Substitutions in a minibinder against a Nitrospira protein

The target was a nucleotidyltransferase domain-containing protein from unclassified Nitrospira, possibly a single domain of it.

Target sequence: MKNSPWPTEETMMLDHGLSEHQLQVIKETLERFAPAVESVSVFGSRATGAYKSYSDIDLVLYGDLDEETIDRLWTCFQESNLPYKVDIAAYNLVKHPPLKEHIDRFAKPLFLK

Starting binder sequence: SEERMRRLYEALLRQRGEPEARRLMRAYRLIMKYPGPAPESIEERHREAAAFLRAQGVRIPDD

Backbone model:
């Protein structure tokens, strides 16, 4: 794969407002639970570009996730040095239709592959 | 409000214990943020989130 000095079209459209260090903290936290966490997307204001400097980080996780894994990830993020509140949802566990619809419409992958 | 949230968590904790009370509070908070197209006020959002929790078999304190 060719490494470009410019982001791909998809990544150029994503303005989530997170630094490279903050993204690395998120990535390393999620990697502790691989392979259960297969991918992550951001949703809410950081996916739409409407975030403010203090906005939460709303993450949706994909994979065969159970509630115990989400509990542990929640604790890891609360104990991290991230300066924003992190909310997480496991896509396979979402039961509220409006939340699922919002995720389906607006969630964007957080990391390049 | 903070007092409503505290009373809600205490009620969930009594009925379901940890970790289930924390899971239900996470769901409540997300529904308050993403309630769908109809709810316009904080009270309407609370009613929708409370209804979702009641569907899980819990009793929700009245304000």
């Amino acid at each position: 794969m060719k490494n470009s000095p410019w982001p791909t079209e998809e990544t150029m459209m994503l303005d989530h407002g997170l630094s490279e260090h903050q993204l690395q903290v998120i990535k390393e936290t999620l990697e502790r639970f691989a392979p259960a966490v297969e991918s992550v997307s951001v949703f809410g204001s950081r996916a739409t570009g409407a975030y403010k400097s203090y906005s939460d980080i709303d993450l949706v996780l994909y994979g065969d996730l159970d509630e115990e894994t989400i509990d542990r990830l929640w604790t890891c993020f609360q104990e991290s040095n991230l300066p924003y509140k992190v909310d997480i949802a496991a896509y396979n566990l979402v039961k509220h239709p409006p939340l699922k619809e919002h995720i389906d419409r607006f969630a964007k992958p957080l990391f390049l592959k | 409000s903070e007092e409503r949230m505290r009373r809600l968590y205490e009620a969930l904790l009594r009925q379901r214990g940890e970790p289930e009370a924390r899971r239900l509070m996470r769901a409540y908070r997300l529904i308050m943020k993403y309630p769908g197209p109809a709810p316009e006020s904080i009270e309407e959002r609370h009613r929708e989130a409370a209804a979702f929790l009641r569907a899980q078999g819990v009793r929700i304190p009245d304000d």

All structures and effects on binding were computed rather than measured.

1. As a variant of the starting design, the binder with valine in place of Ile31 was predicted to bind more strongly, and it became the baseline. Both side chains, in helix 2, rested against the target's His96. The binder's Tyr34 gained a backbone hydrogen bond to that histidine while losing its packing against the target's Asp58. The smaller valine may have let the neighboring loop settle closer to His96.

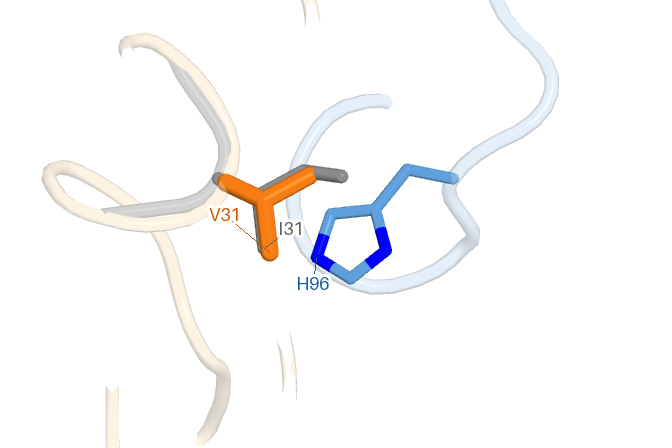
Valine (orange) in place of Ile31 (gray), with the target's His96 (blue). Throughout, dashed lines are the polar contacts of just the one model drawn; the text follows the consensus of the predictions, so the two can differ.

2. Glutamine in place of Lys33, together with alanine in place of Gly36, was computed to reduce affinity sharply. Lys33, in helix 2, had formed salt bridges with the target's Asp56, Asp58 and Asp87, while Gly36, in a loop, had only grazed its Pro98. The variant could not be placed reliably on the target. Losing a positive charge beside clustered carboxylates was a plausible cause, although losing glycine's flexibility could also have mattered.

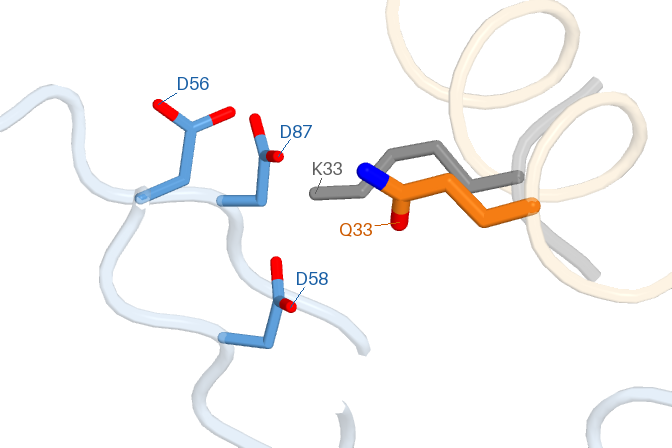
Glutamine in place of Lys33, with the target's Asp56, Asp58 and Asp87.

3. The mutant with serine in place of Arg26 was expected to bind far less avidly than the baseline. The arginine, in helix 2, had paired with the target's Asp71 and lain against its Trp74. Serine kept the tryptophan contact and hydrogen-bonded to the target's Asp87. Despite new contacts elsewhere, the binder's Lys33 lost its salt bridge to that aspartate, and its Tyr34 lost contacts with the target's Gly44 and Asp58. So small a side chain may have let the helix shift.

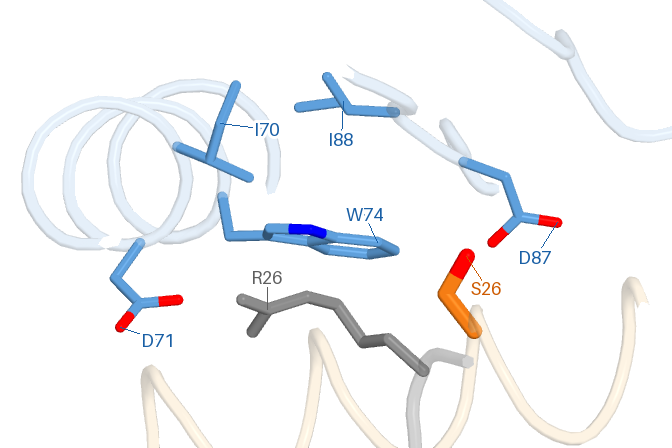
Serine in place of Arg26, with the target's Asp71, Trp74 and Asp87.

4. Relative to the baseline, alanine in place of Glu48 gave about the same predicted binding and was not retained. The glutamate, in helix 3, had touched and hydrogen-bonded to the target's His96, whereas alanine made no lasting contact. The bond apparently contributed little, as is common when water competes for the same polar groups.

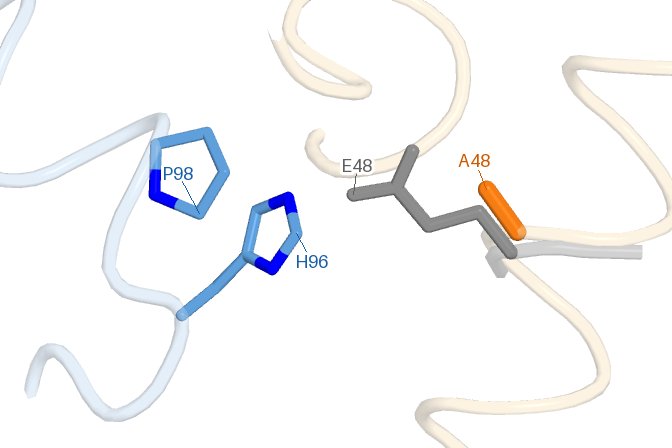
Alanine in place of Glu48, with the target's His96 and Pro98.

5. With isoleucine in place of Arg22, the binder was modelled as about equally effective, so the baseline stood. The arginine, in helix 2, had only brushed the target's Trp74. Isoleucine packed against the ring, and the binder's Arg29 gained a salt bridge to the target's Asp87, but these additions brought no evident benefit.

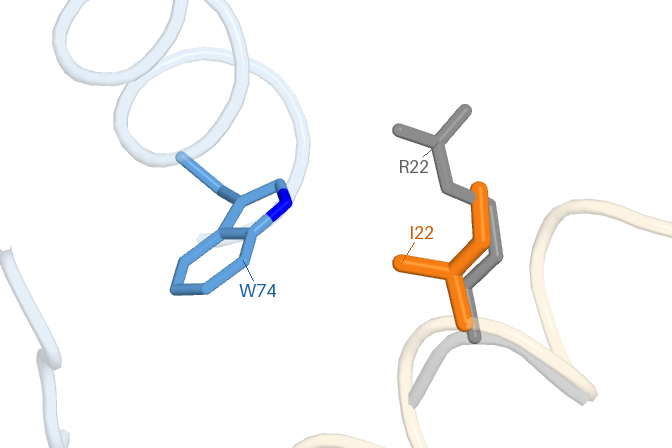
Isoleucine in place of Arg22, with the target's Trp74.

6. Phenylalanine in place of Leu30, combined with alanine in place of Pro39, was predicted to enhance affinity, and both joined Val31 in the baseline. In helix 2, leucine had touched only the target's Leu99, whereas the broader ring also reached its Phe43, Asp87, Ile88 and Ala89. Loop position 39 had no steady contact before or after. The target's His96 lost its backbone bond from the binder's Tyr34 and its packing with the binder's Glu48. This step could not apportion the gain between the two substitutions.

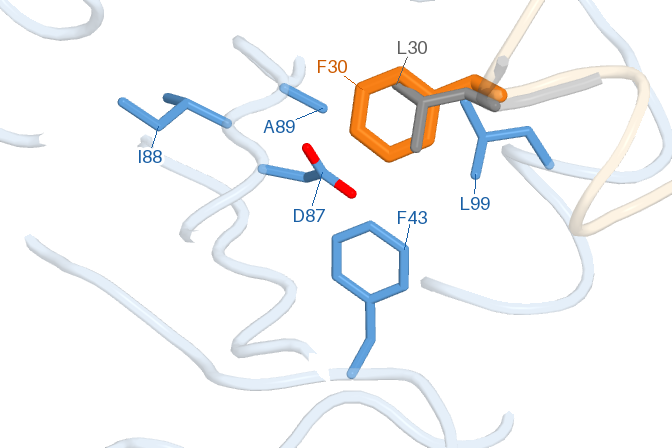
Phenylalanine in place of Leu30, with the target's Phe43, Asp87, Ile88, Ala89 and Leu99.

7. The mutant with threonine in place of Lys33 was expected to bind less avidly than the baseline. Short and uncharged, threonine made no steady contact, and the salt bridges from helix 2 to the target's Asp56, Asp58 and Asp87 disappeared. This single substitution supported the inference from step 2 that the acidic cluster favored a long, positive side chain.

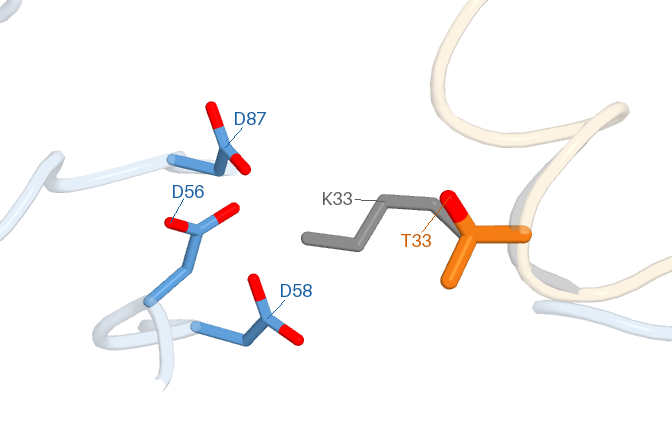
Threonine in place of Lys33, with the target's Asp56, Asp58 and Asp87.

8. Relative to the baseline, tyrosine in place of Arg23 gave much worse predicted binding. This helix 2 position still packed against the target's Glu67 but lost its salt bridge to the target's Asp71. The binder's Arg22 paired with Asp71 instead, without making up the loss, which suggested that the placement of the positive charge mattered.

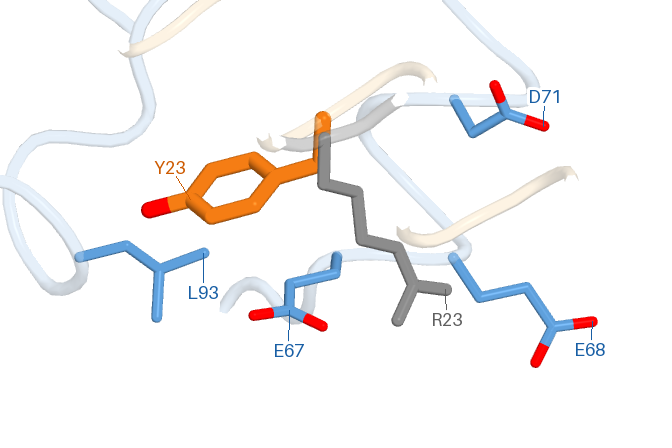
Tyrosine in place of Arg23, with the target's Glu67, Glu68 and Asp71.

9. With tyrosine in place of Pro35, the binder was modelled as far weaker. The loop proline had scarcely reached the target's His96 and Pro98, and tyrosine packed against both. Other contacts shifted too, with the binder's Arg22 replacing its Arg26 against the target's Trp74. The contacts did not explain so large a loss, but proline may have held the loop in a useful shape.

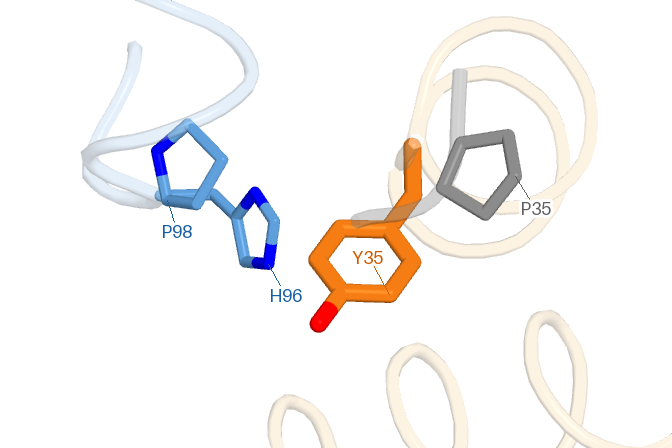
Tyrosine in place of Pro35, with the target's His96 and Pro98.

10. Aspartate in place of Arg23 was computed to reduce affinity greatly, and no dependable binding position emerged. The substitution put a negative charge on helix 2 where arginine had met the target's Glu67 and Asp71. Repulsion probably compounded the loss of the salt bridge.

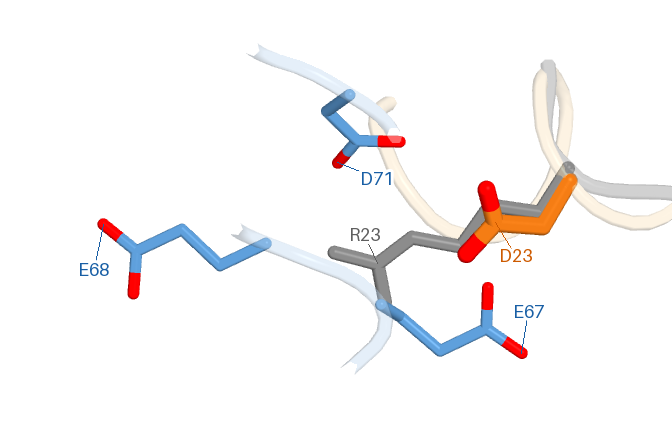
Aspartate in place of Arg23, laid onto the earlier design's pose, with the target's Glu67, Glu68 and Asp71.

11. The mutant with histidine in place of Tyr34 and valine in place of Phe52 was expected to bind far less avidly. The loop tyrosine had packed against the target's Phe43, Gly44, Leu99 and His102 and hydrogen-bonded to its Asp58. Phe52, in helix 3, had covered the target's Lys95 and His96. With both side chains smaller, the model found no convincing complex, and either change could have been responsible.

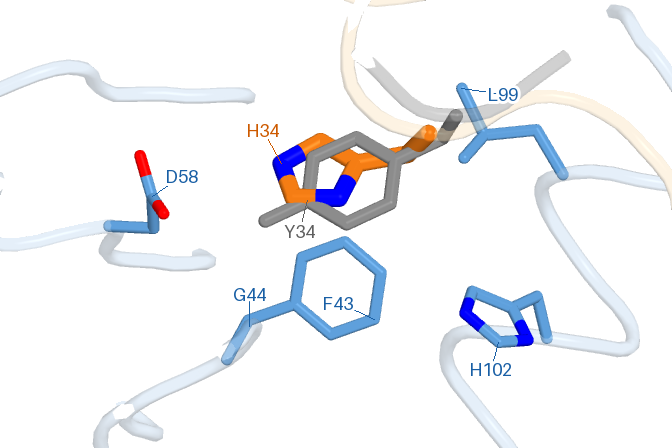
Histidine in place of Tyr34, with the target's Phe43, Gly44, Asp58, Leu99 and His102.

12. Relative to the baseline, leucine in place of Glu48 left predicted binding about the same and was not kept. The hydrogen bond from helix 3 to the target's His96 vanished, while the binder's Tyr34 regained its backbone bond there. Like alanine, leucine made no persistent contact, again suggesting that the glutamate was dispensable.

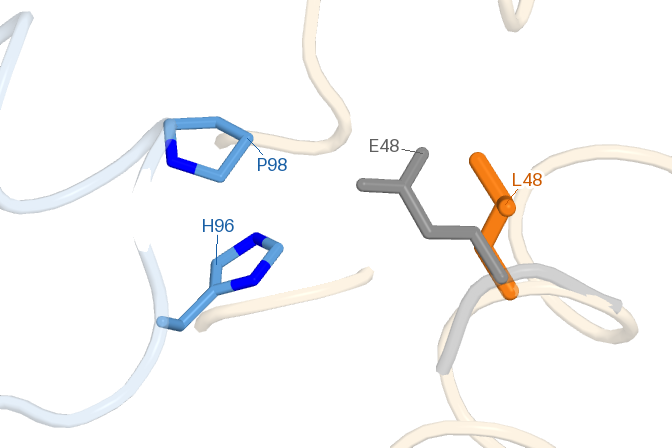
Leucine in place of Glu48, with the target's His96 and Pro98.

13. With alanine in place of Arg26, the binder was modelled as weaker than the baseline. Alanine still touched the target's Trp74 from helix 2 but could not pair with its Asp71. A new salt bridge from the binder's Arg23 to the target's Glu67 did not compensate. As with serine, a small side chain seemed to fill this site poorly.

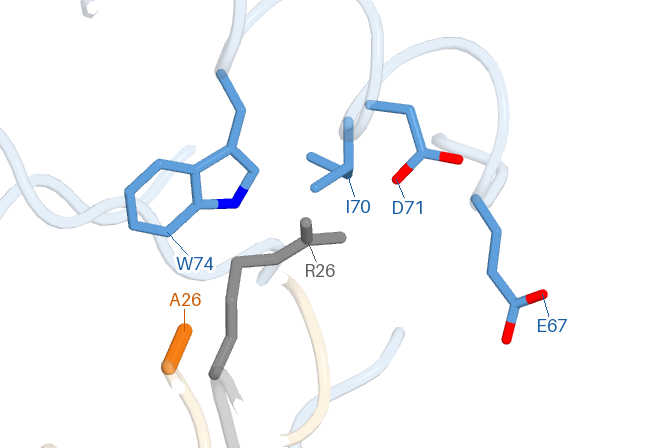
Alanine in place of Arg26, with the target's Glu67, Asp71 and Trp74.

14. Leucine in place of Phe30 was predicted to be roughly neutral for affinity, and phenylalanine stayed. This reversion in helix 2 reduced the side chain's contacts to the target's Leu99 alone. The ring's wider reach therefore could not by itself explain the gain in step 6. Ala39, still present in the binder, may have contributed by altering the loop.

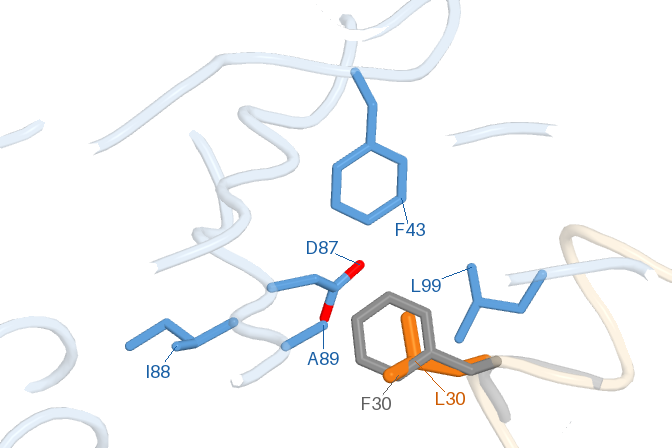
Leucine in place of Phe30, with the target's Phe43, Asp87, Ile88, Ala89 and Leu99.

15. The mutant with tyrosine in place of Phe30 and alanine in place of Phe52 was expected to bind much less avidly. In helix 2, tyrosine kept the target's Phe43, Ala89 and Leu99 but lost its Asp87 and Ile88. In helix 3, alanine lost the target's Lys95 and His96. The binder's Arg26 also disengaged, and its Lys33 parted from the target's Asp56. Either a hydroxyl on a largely nonpolar surface or the missing ring at position 52 could have unsettled the interface.

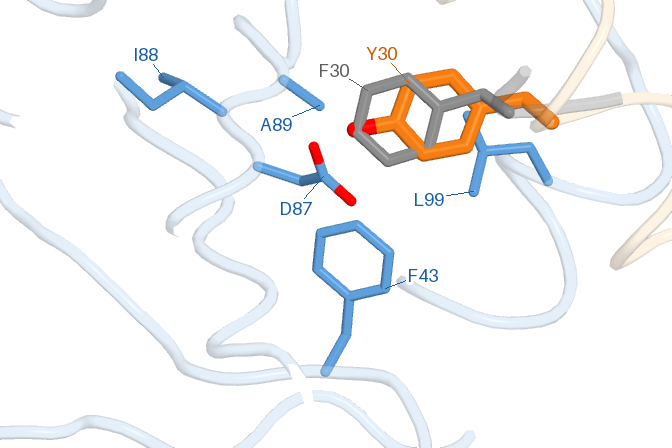
Tyrosine in place of Phe30, with the target's Phe43, Asp87, Ile88, Ala89 and Leu99.

16. Relative to the baseline, histidine in place of Arg26 gave about equal predicted binding and was not adopted. It gave up the salt bridge to the target's Asp71 but both packed against and hydrogen-bonded to its Trp74. Set beside serine and alanine, this suggested that the helix 2 site needed a sizeable polar side chain, though not necessarily a charged one.

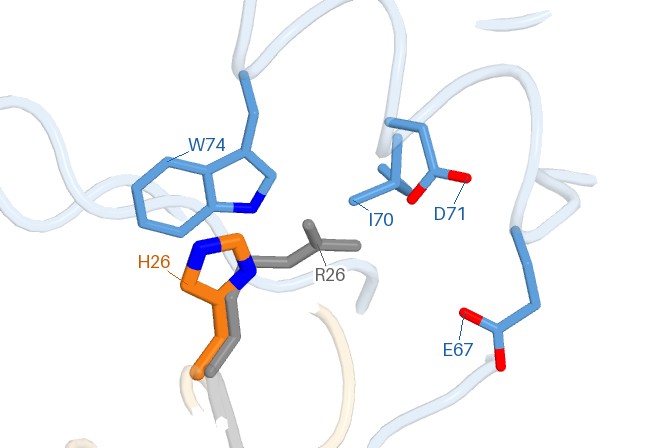
Histidine in place of Arg26, with the target's Asp71 and Trp74.

17. With arginine in place of Tyr34 and proline in place of Glu48, the binder was modelled as far weaker. From the loop, arginine retained only the target's Phe43, losing the hydrogen bond to its Asp58, and proline made no stable contact. The binder's Val31 and Phe52 also lost the target's His96 and Lys95, respectively. Since position 48 had tolerated other substitutions, the lost tyrosine was a likely cause, but proline could also have distorted helix 3.

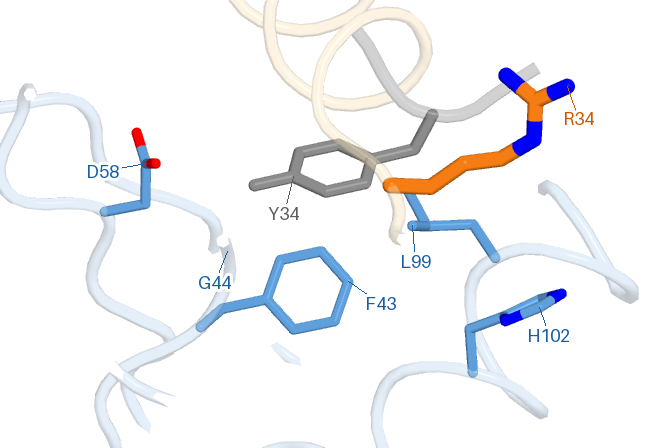
Arginine in place of Tyr34, with the target's Phe43, Gly44, Asp58, Leu99 and His102.

18. Tyrosine in place of Arg29, with histidine in place of Phe52, was computed to be about neutral for affinity, and neither was carried forward. Tyrosine removed a positive charge in helix 2 near the target's Lys85 but made no steady contact. Histidine preserved the packing of helix 3 against the target's Lys95 and His96. Another flat ring thus seemed acceptable there, although opposing effects could have cancelled.

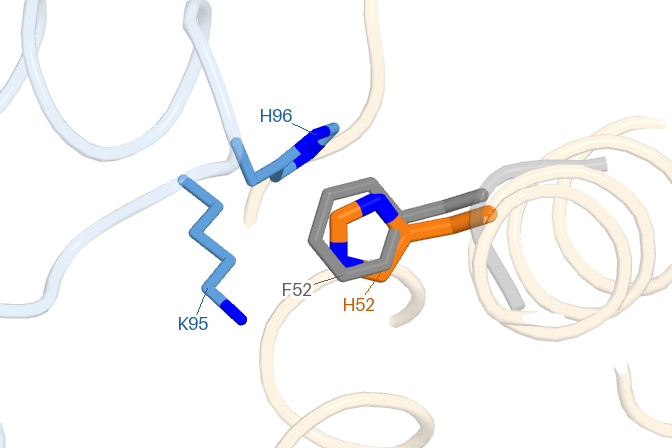
Histidine in place of Phe52, with the target's Lys95 and His96.

19. The mutant with glycine in place of Val31 and alanine in place of Pro35 was expected to bind less avidly than the baseline. Glycine, in helix 2, hardly reached the target's His96, and the loop alanine only grazed its Pro98. The binder's Glu48 exchanged its hydrogen bond to His96 for packing. Lost nonpolar contact and a looser backbone were both plausible causes, and the substitutions could not be separated.

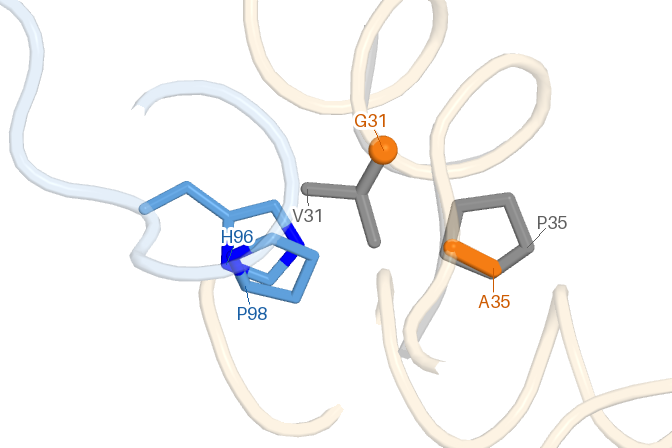
Glycine in place of Val31 and alanine in place of Pro35, with the target's His96 and Pro98.

The best design was the baseline from step 6, carrying Phe30, Val31 and Ala39. Its interface was modelled with confidence, and it was predicted to bind far better than the starting design.

Final binder sequence: SEERMRRLYEALLRQRGEPEARRLMRAYRFVMKYPGPAAESIEERHREAAAFLRAQGVRIPDD

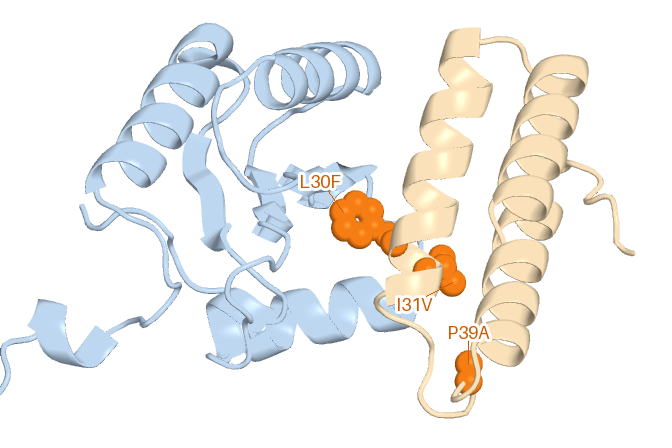
The final complex, with the target in pale blue, the binder in pale orange and the side chains that differ from the start as orange spheres.

The predictions favored positive binder residues facing the target's acidic patches: arginine at position 23 for Asp71, and lysine at 33 for Asp56, Asp58 and Asp87. Binder position 26 suited arginine or histidine against the target's Trp74, and position 30 suited phenylalanine or leucine against its Leu99. Around the target's His96, they favored valine at 31 and a ring at 52. They also favored keeping Tyr34, whose ring met the target's Phe43 and Leu99. The evidence for positions 34 and 52 came only from paired substitutions. Binder positions 22 and 48 tolerated nonpolar replacements, and added contacts alone did not ensure better predicted binding. The changes to avoid were removing the positive charge at 23 or 33, putting a small side chain at 26, and replacing the binder's Pro35 with a bulky residue.